Student: How does a binder grip a site where aromatic rings, which favor greasy partners, lie among positive charges and exposed backbone, which need polar ones? The target is an MmcQ/YjbR family DNA-binding protein from Actinomycetes.

Target sequence: MARARKARESDIDEIALALPRVSKVPGWGGLPSYQVSRKFFVGYRSPRPDAVDAATGERLTDVLVFRVPDEGDKLALVQGDGPWFTTDHFNGYNAVLLRLAHLGELTRDELAEVIVDAWRSQAPKTVVKTWEAERGK

Starting minibinder: MPEFIRRFIENHDDPELRKAGARELKDKPGQITPADREILLKFVNKYGGEEDRDDLDEVLDILAAAERQ

Predicted structure:
């Protein structure tokens, strides 16, 4: 069984753009984001006061936001052993955060699972249903 | 539910009316009850304006501030 390699930044673009109805568009502060039928599911976030380096107090510059299906999935990722986190700014909003500096703590397969779940949570139901039917064949 | 919250929800598809609604939410944070916050979060999670993520951040900042009140 082949060992899954570490995730890298180029995997985000590759995985997201392979999904149906996805486009890469400007988002926070003009930074890249990925949307399905006009709804974002993964995006680069501009530096904001809620996401800071604990040691320096400086705003983080490498934060990504991933939509998640619900609060349960959010808590599972945030309370797990991985690099996923949240801030009070995102309380009640179904999303998790990841620093690019910590991306390599995930395997590519783990990153892909989160990206696909994010896309599924935002995509039109018919698009998801068709995509999943093709996979189940 | 206060009228300005209803207007924000009803006008989410018009970028200019959505910005005006976000400004009104910002101007009246003390009028956002916990029940109103729950309604706004359900809306933002399901239908939120995805064209402009900076507008999303502004709304989430307002709701986070209302939670602390």
């Amino acid at each position: 069984m082949a060992r899954a390699r570490k995730a890298r930044e180029s995997d985000i673009d590759e995985i997201a753009l392979a999904l149906p109805r996805v486009s890469k568009v400007p988002g926070w502060g003009g930074l890249p984001s990925y949307q399905v039928s006009r709804k974002f599911f993964v995006g680069y976030r501009s530096p904001r006061p809620d996401a800071v380096d604990a040691a320096t107090g400086e705003r983080l510059t490498d934060v990504l936001v991933f939509r998640v299906p619900d609060e349960g999935d959010k808590l599972a990722l945030v309370q797990g052993d991985g690099p996923w986190f949240t801030t009070d700014h995102f309380n009640g909003y179904n999303a998790v955060l990841l620093r690019l500096a910590h991306l390599g703590e995930l395997t590519r397969d783990e990153l892909a699972e989160v990206i696909v779940d994010a896309w599924r949570s935002q995509a039109p139901k018919t698009v998801v249903k068709t995509w999943e039917a093709e996979r189940g064949k | 539910m206060p009228e300005f919250i209803r207007r924000f929800i009803e006008n989410h598809d018009d970028p200019e009316l959505r910005k005006a609604g976000a400004r009104e939410l910002k101007d009246k944070p003390g009028q956002i009850t916990p029940a109103d916050r729950e309604i706004l979060l359900k809306f933002v999670n399901k239908y939120g304006g995805e064209e402009d993520r900076d507008d999303l951040d502004e709304v989430l900042d307002i709701l986070a501030a209302a939670e602390r009140q």

Tutor: It has to supply both chemistries, and this design does so mainly from helices 3 and 4. All structures and binding outcomes here are computed, and none has been measured. Each candidate mutates the template, meaning the best binder so far.

Student: What does A64E do? Ala64, in helix 4, only grazes target Asp88 and His89.

Tutor: Predicted affinity falls sharply, and no reliable bound arrangement emerges. Glutamate probably brings too much bulk and negative charge close to target Asp88.

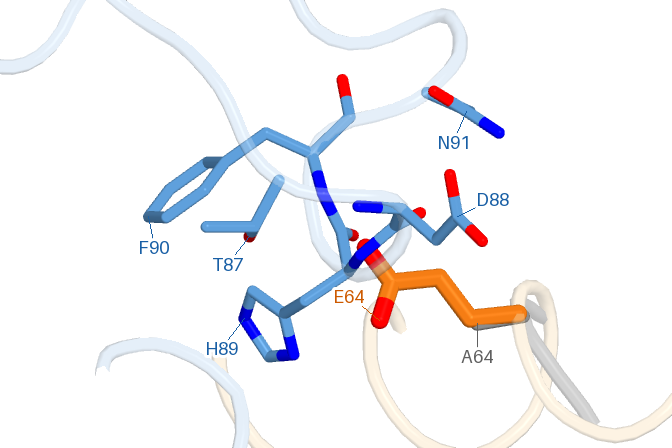
A64E is overlaid on the template's pose near target Asp88 and His89, with the old side chain gray, the new one orange and target residues blue. Only one of the repeated predictions is pictured each time, with dashes for its possible hydrogen bonds; the text follows the consensus of the predictions, so the two can differ.

Student: And L41S+E51D+D57G? Leu41 in helix 3 rests on target Gly92, and the loop's Glu51 has no steady partner. Asp57 in helix 4 hydrogen-bonds to target Trp28 and His89 and forms salt bridges with target Arg45 and Arg48.

Tutor: The modelled interface deteriorates badly, leaving the binder's placement uncertain. Removing the Asp57 carboxylate is a plausible cause, especially as glycine also destabilizes helices, but the mutations cannot be separated.

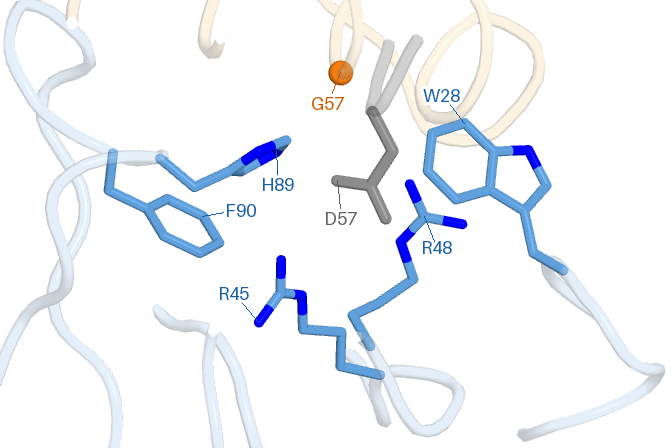
D57G is shown with target Trp28, Arg45, Arg48 and His89.

Student: How about I5V+L40I+R53L? Ile5 in helix 1 and Leu40 in helix 3 make no lasting target contact. Arg53 in helix 4 lies against target Gly27, Trp28 and Phe40, and its backbone hydrogen-bonds to that tryptophan.

Tutor: Predicted affinity rises, and this becomes the template. Leu53 keeps the same contacts. Leucine may suit the aromatic patch while removing a positive charge from a positive neighborhood, though the other two mutations could contribute.

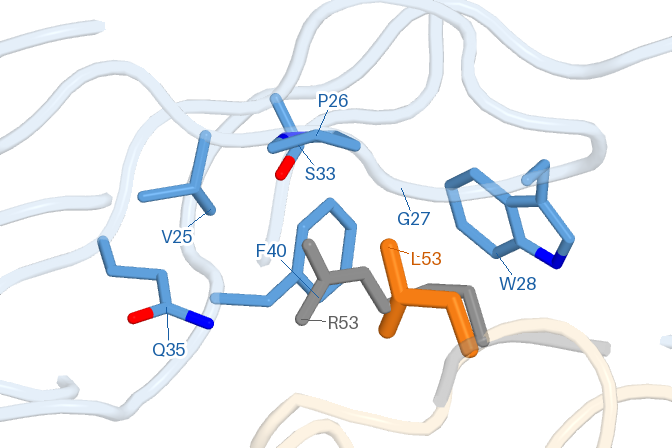
R53L appears beside target Gly27, Trp28 and Phe40.

Student: What about L53S+D54V+D57L? It changes that leucine, the salt-bridging Asp57, and their helix 4 neighbor Asp54, which hydrogen-bonds to the backbone of target Gly29.

Tutor: The predicted effect is negative. Ser53 and Val54 hold no steady contact, while Leu57 lies against target Trp28 and Tyr93 without salt bridges. Binder Glu51 gains contact with target Arg38, but binder Asn45, Lys46 and Leu56 lose links to target Arg67, Lys39 and Tyr93, respectively. The new packing apparently cannot repay the losses.

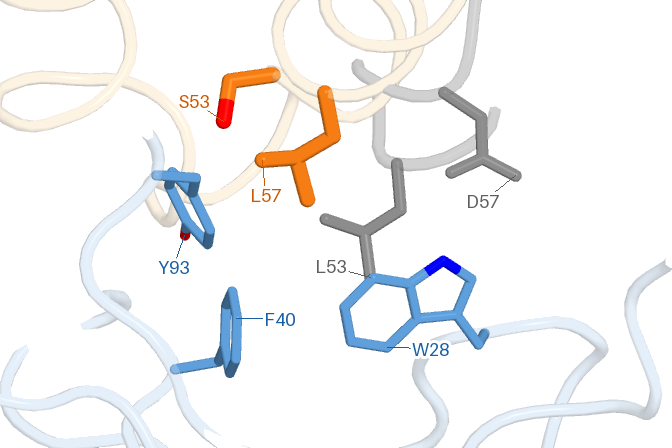
D57L and L53S are shown near target Trp28, Phe40 and Tyr93, with the template overlaid on the candidate's pose.

Student: Then L41M+L60G? Leu41 touches target Gly92, and Leu60 in helix 4 nestles against target His89, Phe90 and Tyr93.

Tutor: This pair is predicted to weaken binding. Met41 reaches target Tyr93 as well as Gly92, but Gly60 merely brushes target His89. Uncovering the aromatic cluster and loosening the helix probably outweigh anything methionine adds.

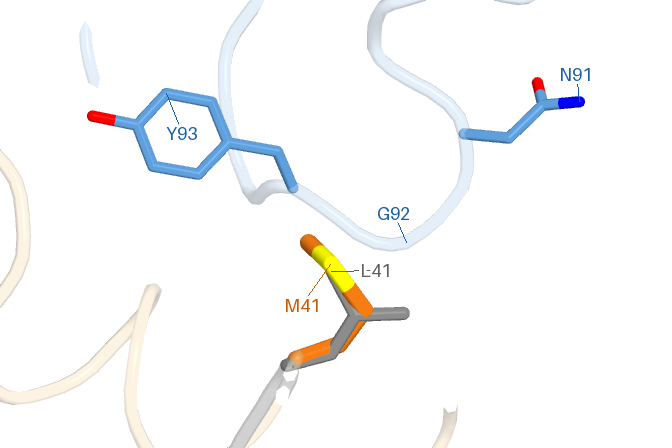
L41M is drawn with target Asn91, Gly92 and Tyr93.

Student: What happens with P29K? The binder's Pro29 sits in helix 2, without a steady target partner.

Tutor: The modelled interface improves, and the mutation is carried forward. Lys29 has no such partner either, so contacts do not explain the gain. Replacing proline might help the helix form.

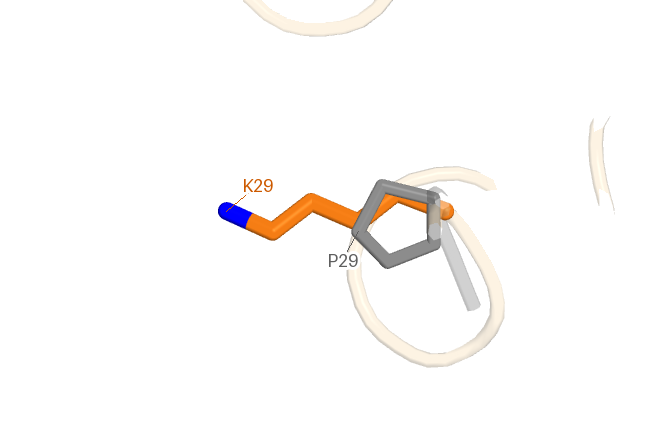
P29K is shown with no target residue near enough to draw.

Student: And D54V alone, at the aspartate that bonds to the backbone of target Gly29?

Tutor: Predicted affinity falls steeply, with no dependable pose. Valine's side chain cannot accept that hydrogen bond and fits helices poorly, either of which may matter. Yet the earlier triple containing D54V suffers less, so the cost seems to depend on its neighbors.

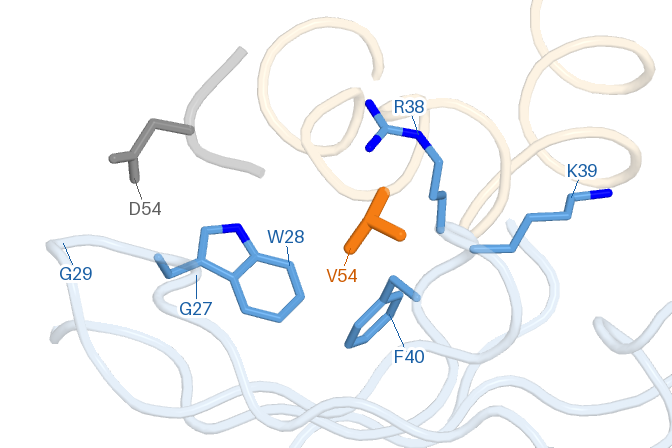
D54V is overlaid on the template's pose near target Trp28, Gly29 and Arg38.

Student: What of I62V+R68K? Neither Ile62 nor Arg68, both in helix 4, consistently touches the target.

Tutor: The predicted effect is positive, and both join the template. Val62 stays out of contact, while Lys68 just reaches target Asp88. Charge attraction is possible, but so faint a contact explains little, and neither mutation is tested alone.

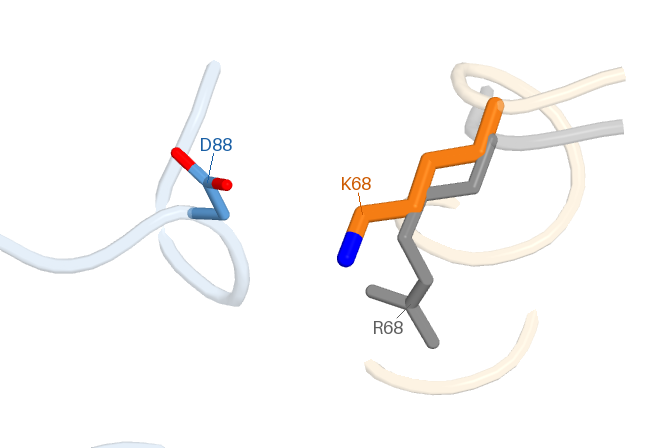
R68K is shown with target Asp88.

Student: How does R37Y+A64T+E67N fare? Arg37 in helix 3 hydrogen-bonds to the backbone of target Asn91, Glu67 in helix 4 bonds to the same residue, and Ala64 skims target Asp88 and His89.

Tutor: The modelled interface deteriorates greatly. None of the new residues keeps a steady contact. Losing both bonds to target Asn91 probably frees this edge of the interface, though threonine's branching may also hurt.

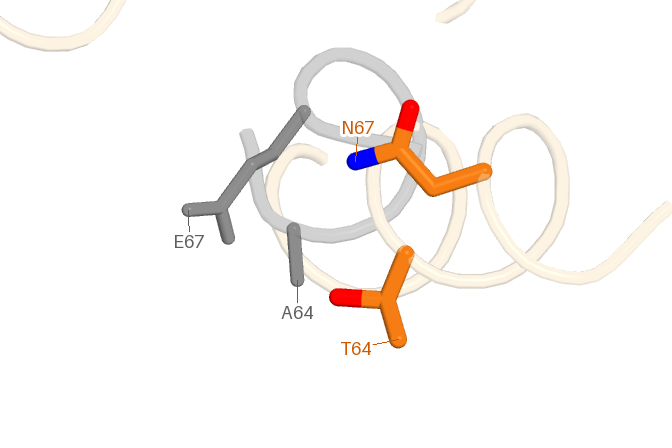
E67N and A64T are shown with the template overlaid on the candidate's pose and no target residue in drawing range.

Student: And R7D+G49A? Arg7 in helix 1 has no regular target contact, while the loop's Gly49 makes a backbone-to-backbone hydrogen bond with target Phe40.

Tutor: Predicted affinity falls. Neither new residue engages the target, so that bond is gone. Glycine may allow a loop shape that alanine resists, although an effect of Asp7 on the binder's fold remains possible.

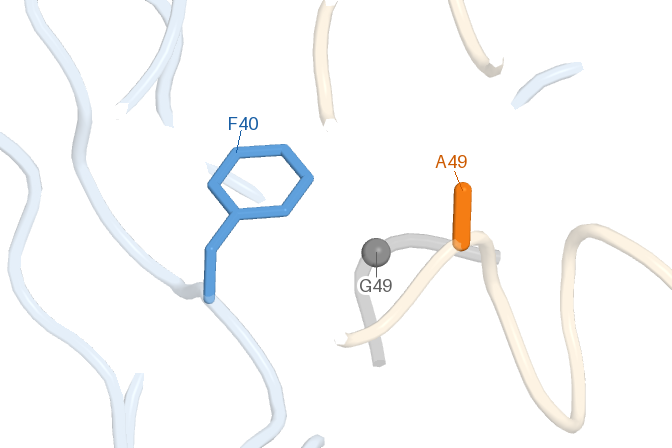
G49A appears next to target Phe40.

Student: What about E3S+N45D+L53D? Glu3 in helix 1 lacks a target partner, and Leu53 covers target Gly27, Trp28 and Phe40. Asn45 in helix 3 hydrogen-bonds to target Arg67 and the backbones of target Gly92 and Asn94.

Tutor: The combination is predicted to weaken binding severely, and no convincing complex forms. Aspartate at 45 lacks asparagine's hydrogen-bond-donating amide, while at 53 it would press a charge against aromatic rings. Either could be responsible.

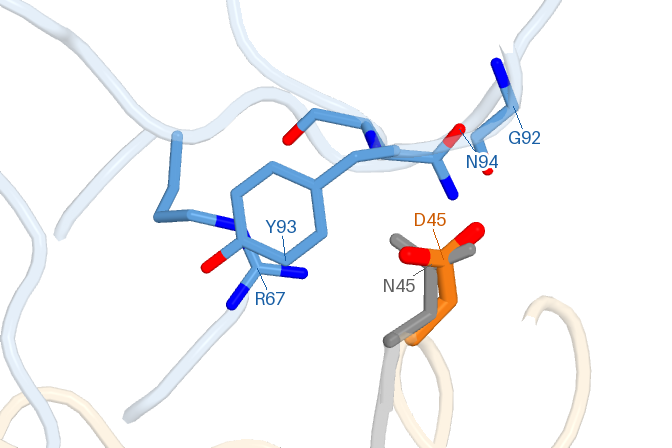
N45D is overlaid on the template's pose among target Arg67, Gly92, Tyr93 and Asn94.

Student: What does E58K do? Glu58, in helix 4, has no steady target contact.

Tutor: The predicted effect is strongly negative. Lys58 has none either, so direct contacts offer no explanation. Perhaps reversing the charge beside binder Asp57 and Asp61 reduces their attraction to target Arg45 and Arg48.

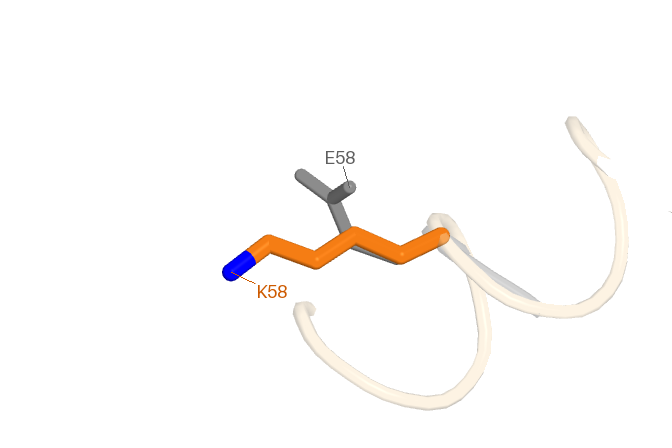
E58K is shown with no target residue close enough to include.

Student: And E3S by itself, at that partnerless glutamate in helix 1?

Tutor: Predicted affinity is essentially unchanged, and the template stays. Ser3 also sits out of contact. This points to N45D, L53D or both as the trouble in the earlier triple.

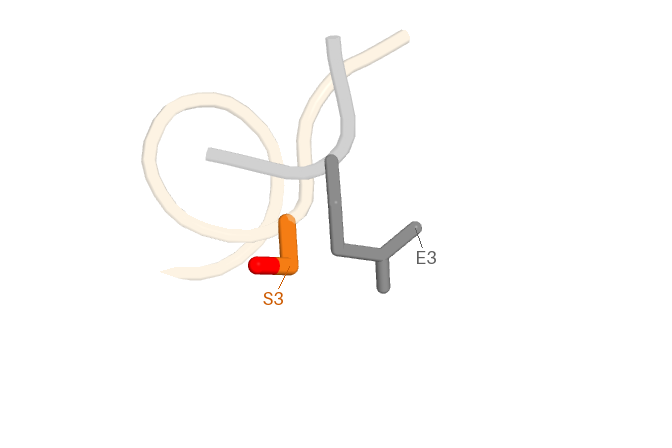
E3S appears without any target residue in drawing range.

Student: How about L41K, at the leucine resting on target Gly92?

Tutor: The modelled interface deteriorates markedly. Lys41 still touches that glycine, but binder Arg37 and Glu67 lose their hydrogen bonds to target Asn91. A positive charge one turn from Arg37 may disturb that arrangement.

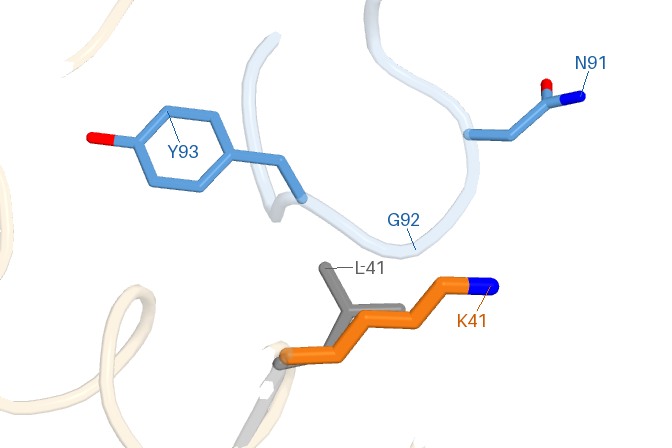
L41K is shown beside target Asn91, Gly92 and Tyr93.

Student: What about K46W+D57H+L60N? The backbone of Lys46, in helix 3, bonds to target Lys39. Asp57 pairs with target Arg45 and Arg48, and Leu60 covers target His89, Phe90 and Tyr93.

Tutor: Predicted affinity falls a long way, and the binder has no trustworthy placement. Losing salt bridges and hydrophobic cover together is a likely reason, though the tryptophan's share is unknown.

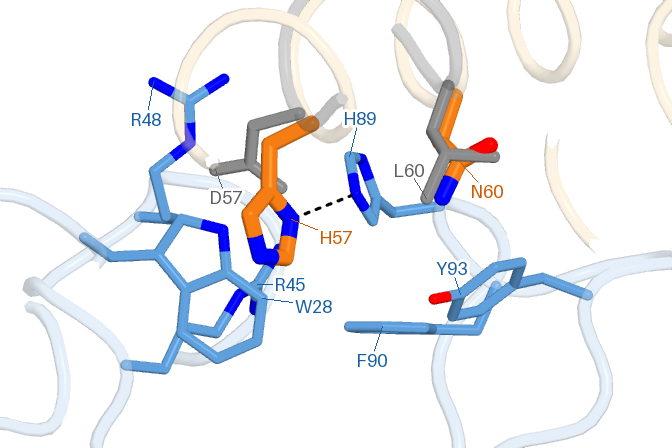
D57H and L60N are drawn with target Trp28, Arg45, Arg48, His89, Phe90 and Tyr93.

Student: And E51M+A66V? Neither the loop's Glu51 nor Ala66 in helix 4 steadily meets the target.

Tutor: The predicted effect is about neutral, so the template is kept. Both replacements remain out of contact, which may explain the tolerance.

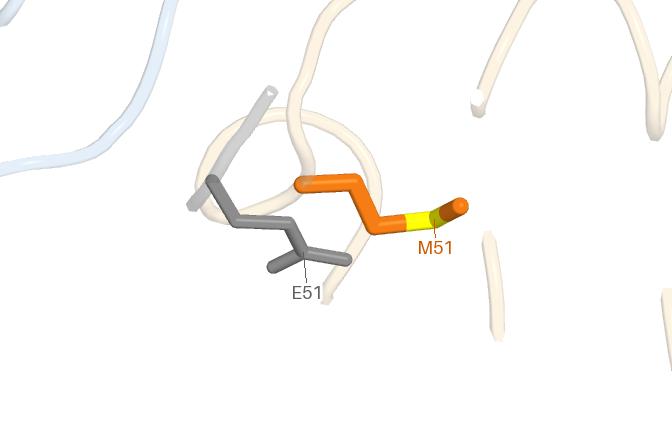
E51M is shown with no target residue near enough to draw.

Student: Which design comes out best?

Tutor: The one carrying I5V+P29K+L40I+R53L+I62V+R68K. Its predicted binding is far better than the starting design's, and its interface is modelled with confidence.

Final sequence: MPEFVRRFIENHDDPELRKAGARELKDKKGQITPADREIILKFVNKYGGEEDLDDLDEVLDVLAAAEKQ

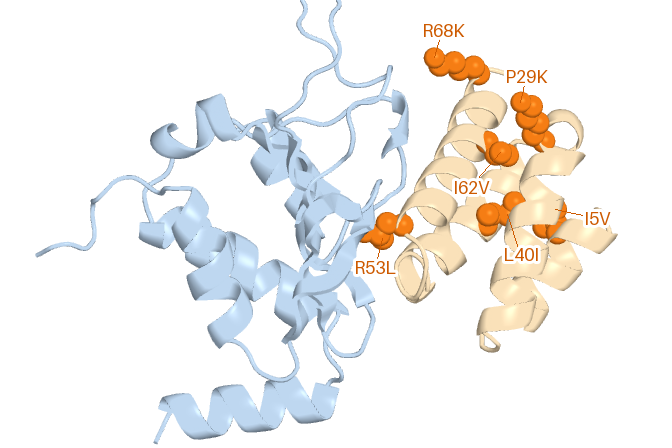
The final complex shows the target in pale blue and the binder in pale orange, with side chains that differ from the start as orange spheres.

Student: So what does this target want from a binder?

Tutor: The predictions favor hydrophobic side chains on its aromatic rings: Leu53 against target Trp28 and Phe40, and Val44, Leu56 and Leu60 around target Tyr93, with Leu41 on target Gly92. They favor acids along helix 4, where Asp57 and Asp61 meet the target's arginines and His89, and Asp54 bonds to its backbone. The binder's Asn45 amide, Gly49 backbone, Arg37 and Glu67 supply further hydrogen bonds. Many of these preferences rest on grouped mutations or contacts alone.

Single mutations argue most clearly against glutamate at binder position 64, valine at 54, and lysine at 41 or 58. Positions without target contacts deserve attention too, since lysine is predicted to strengthen binding at 29 and greatly weaken it at 58.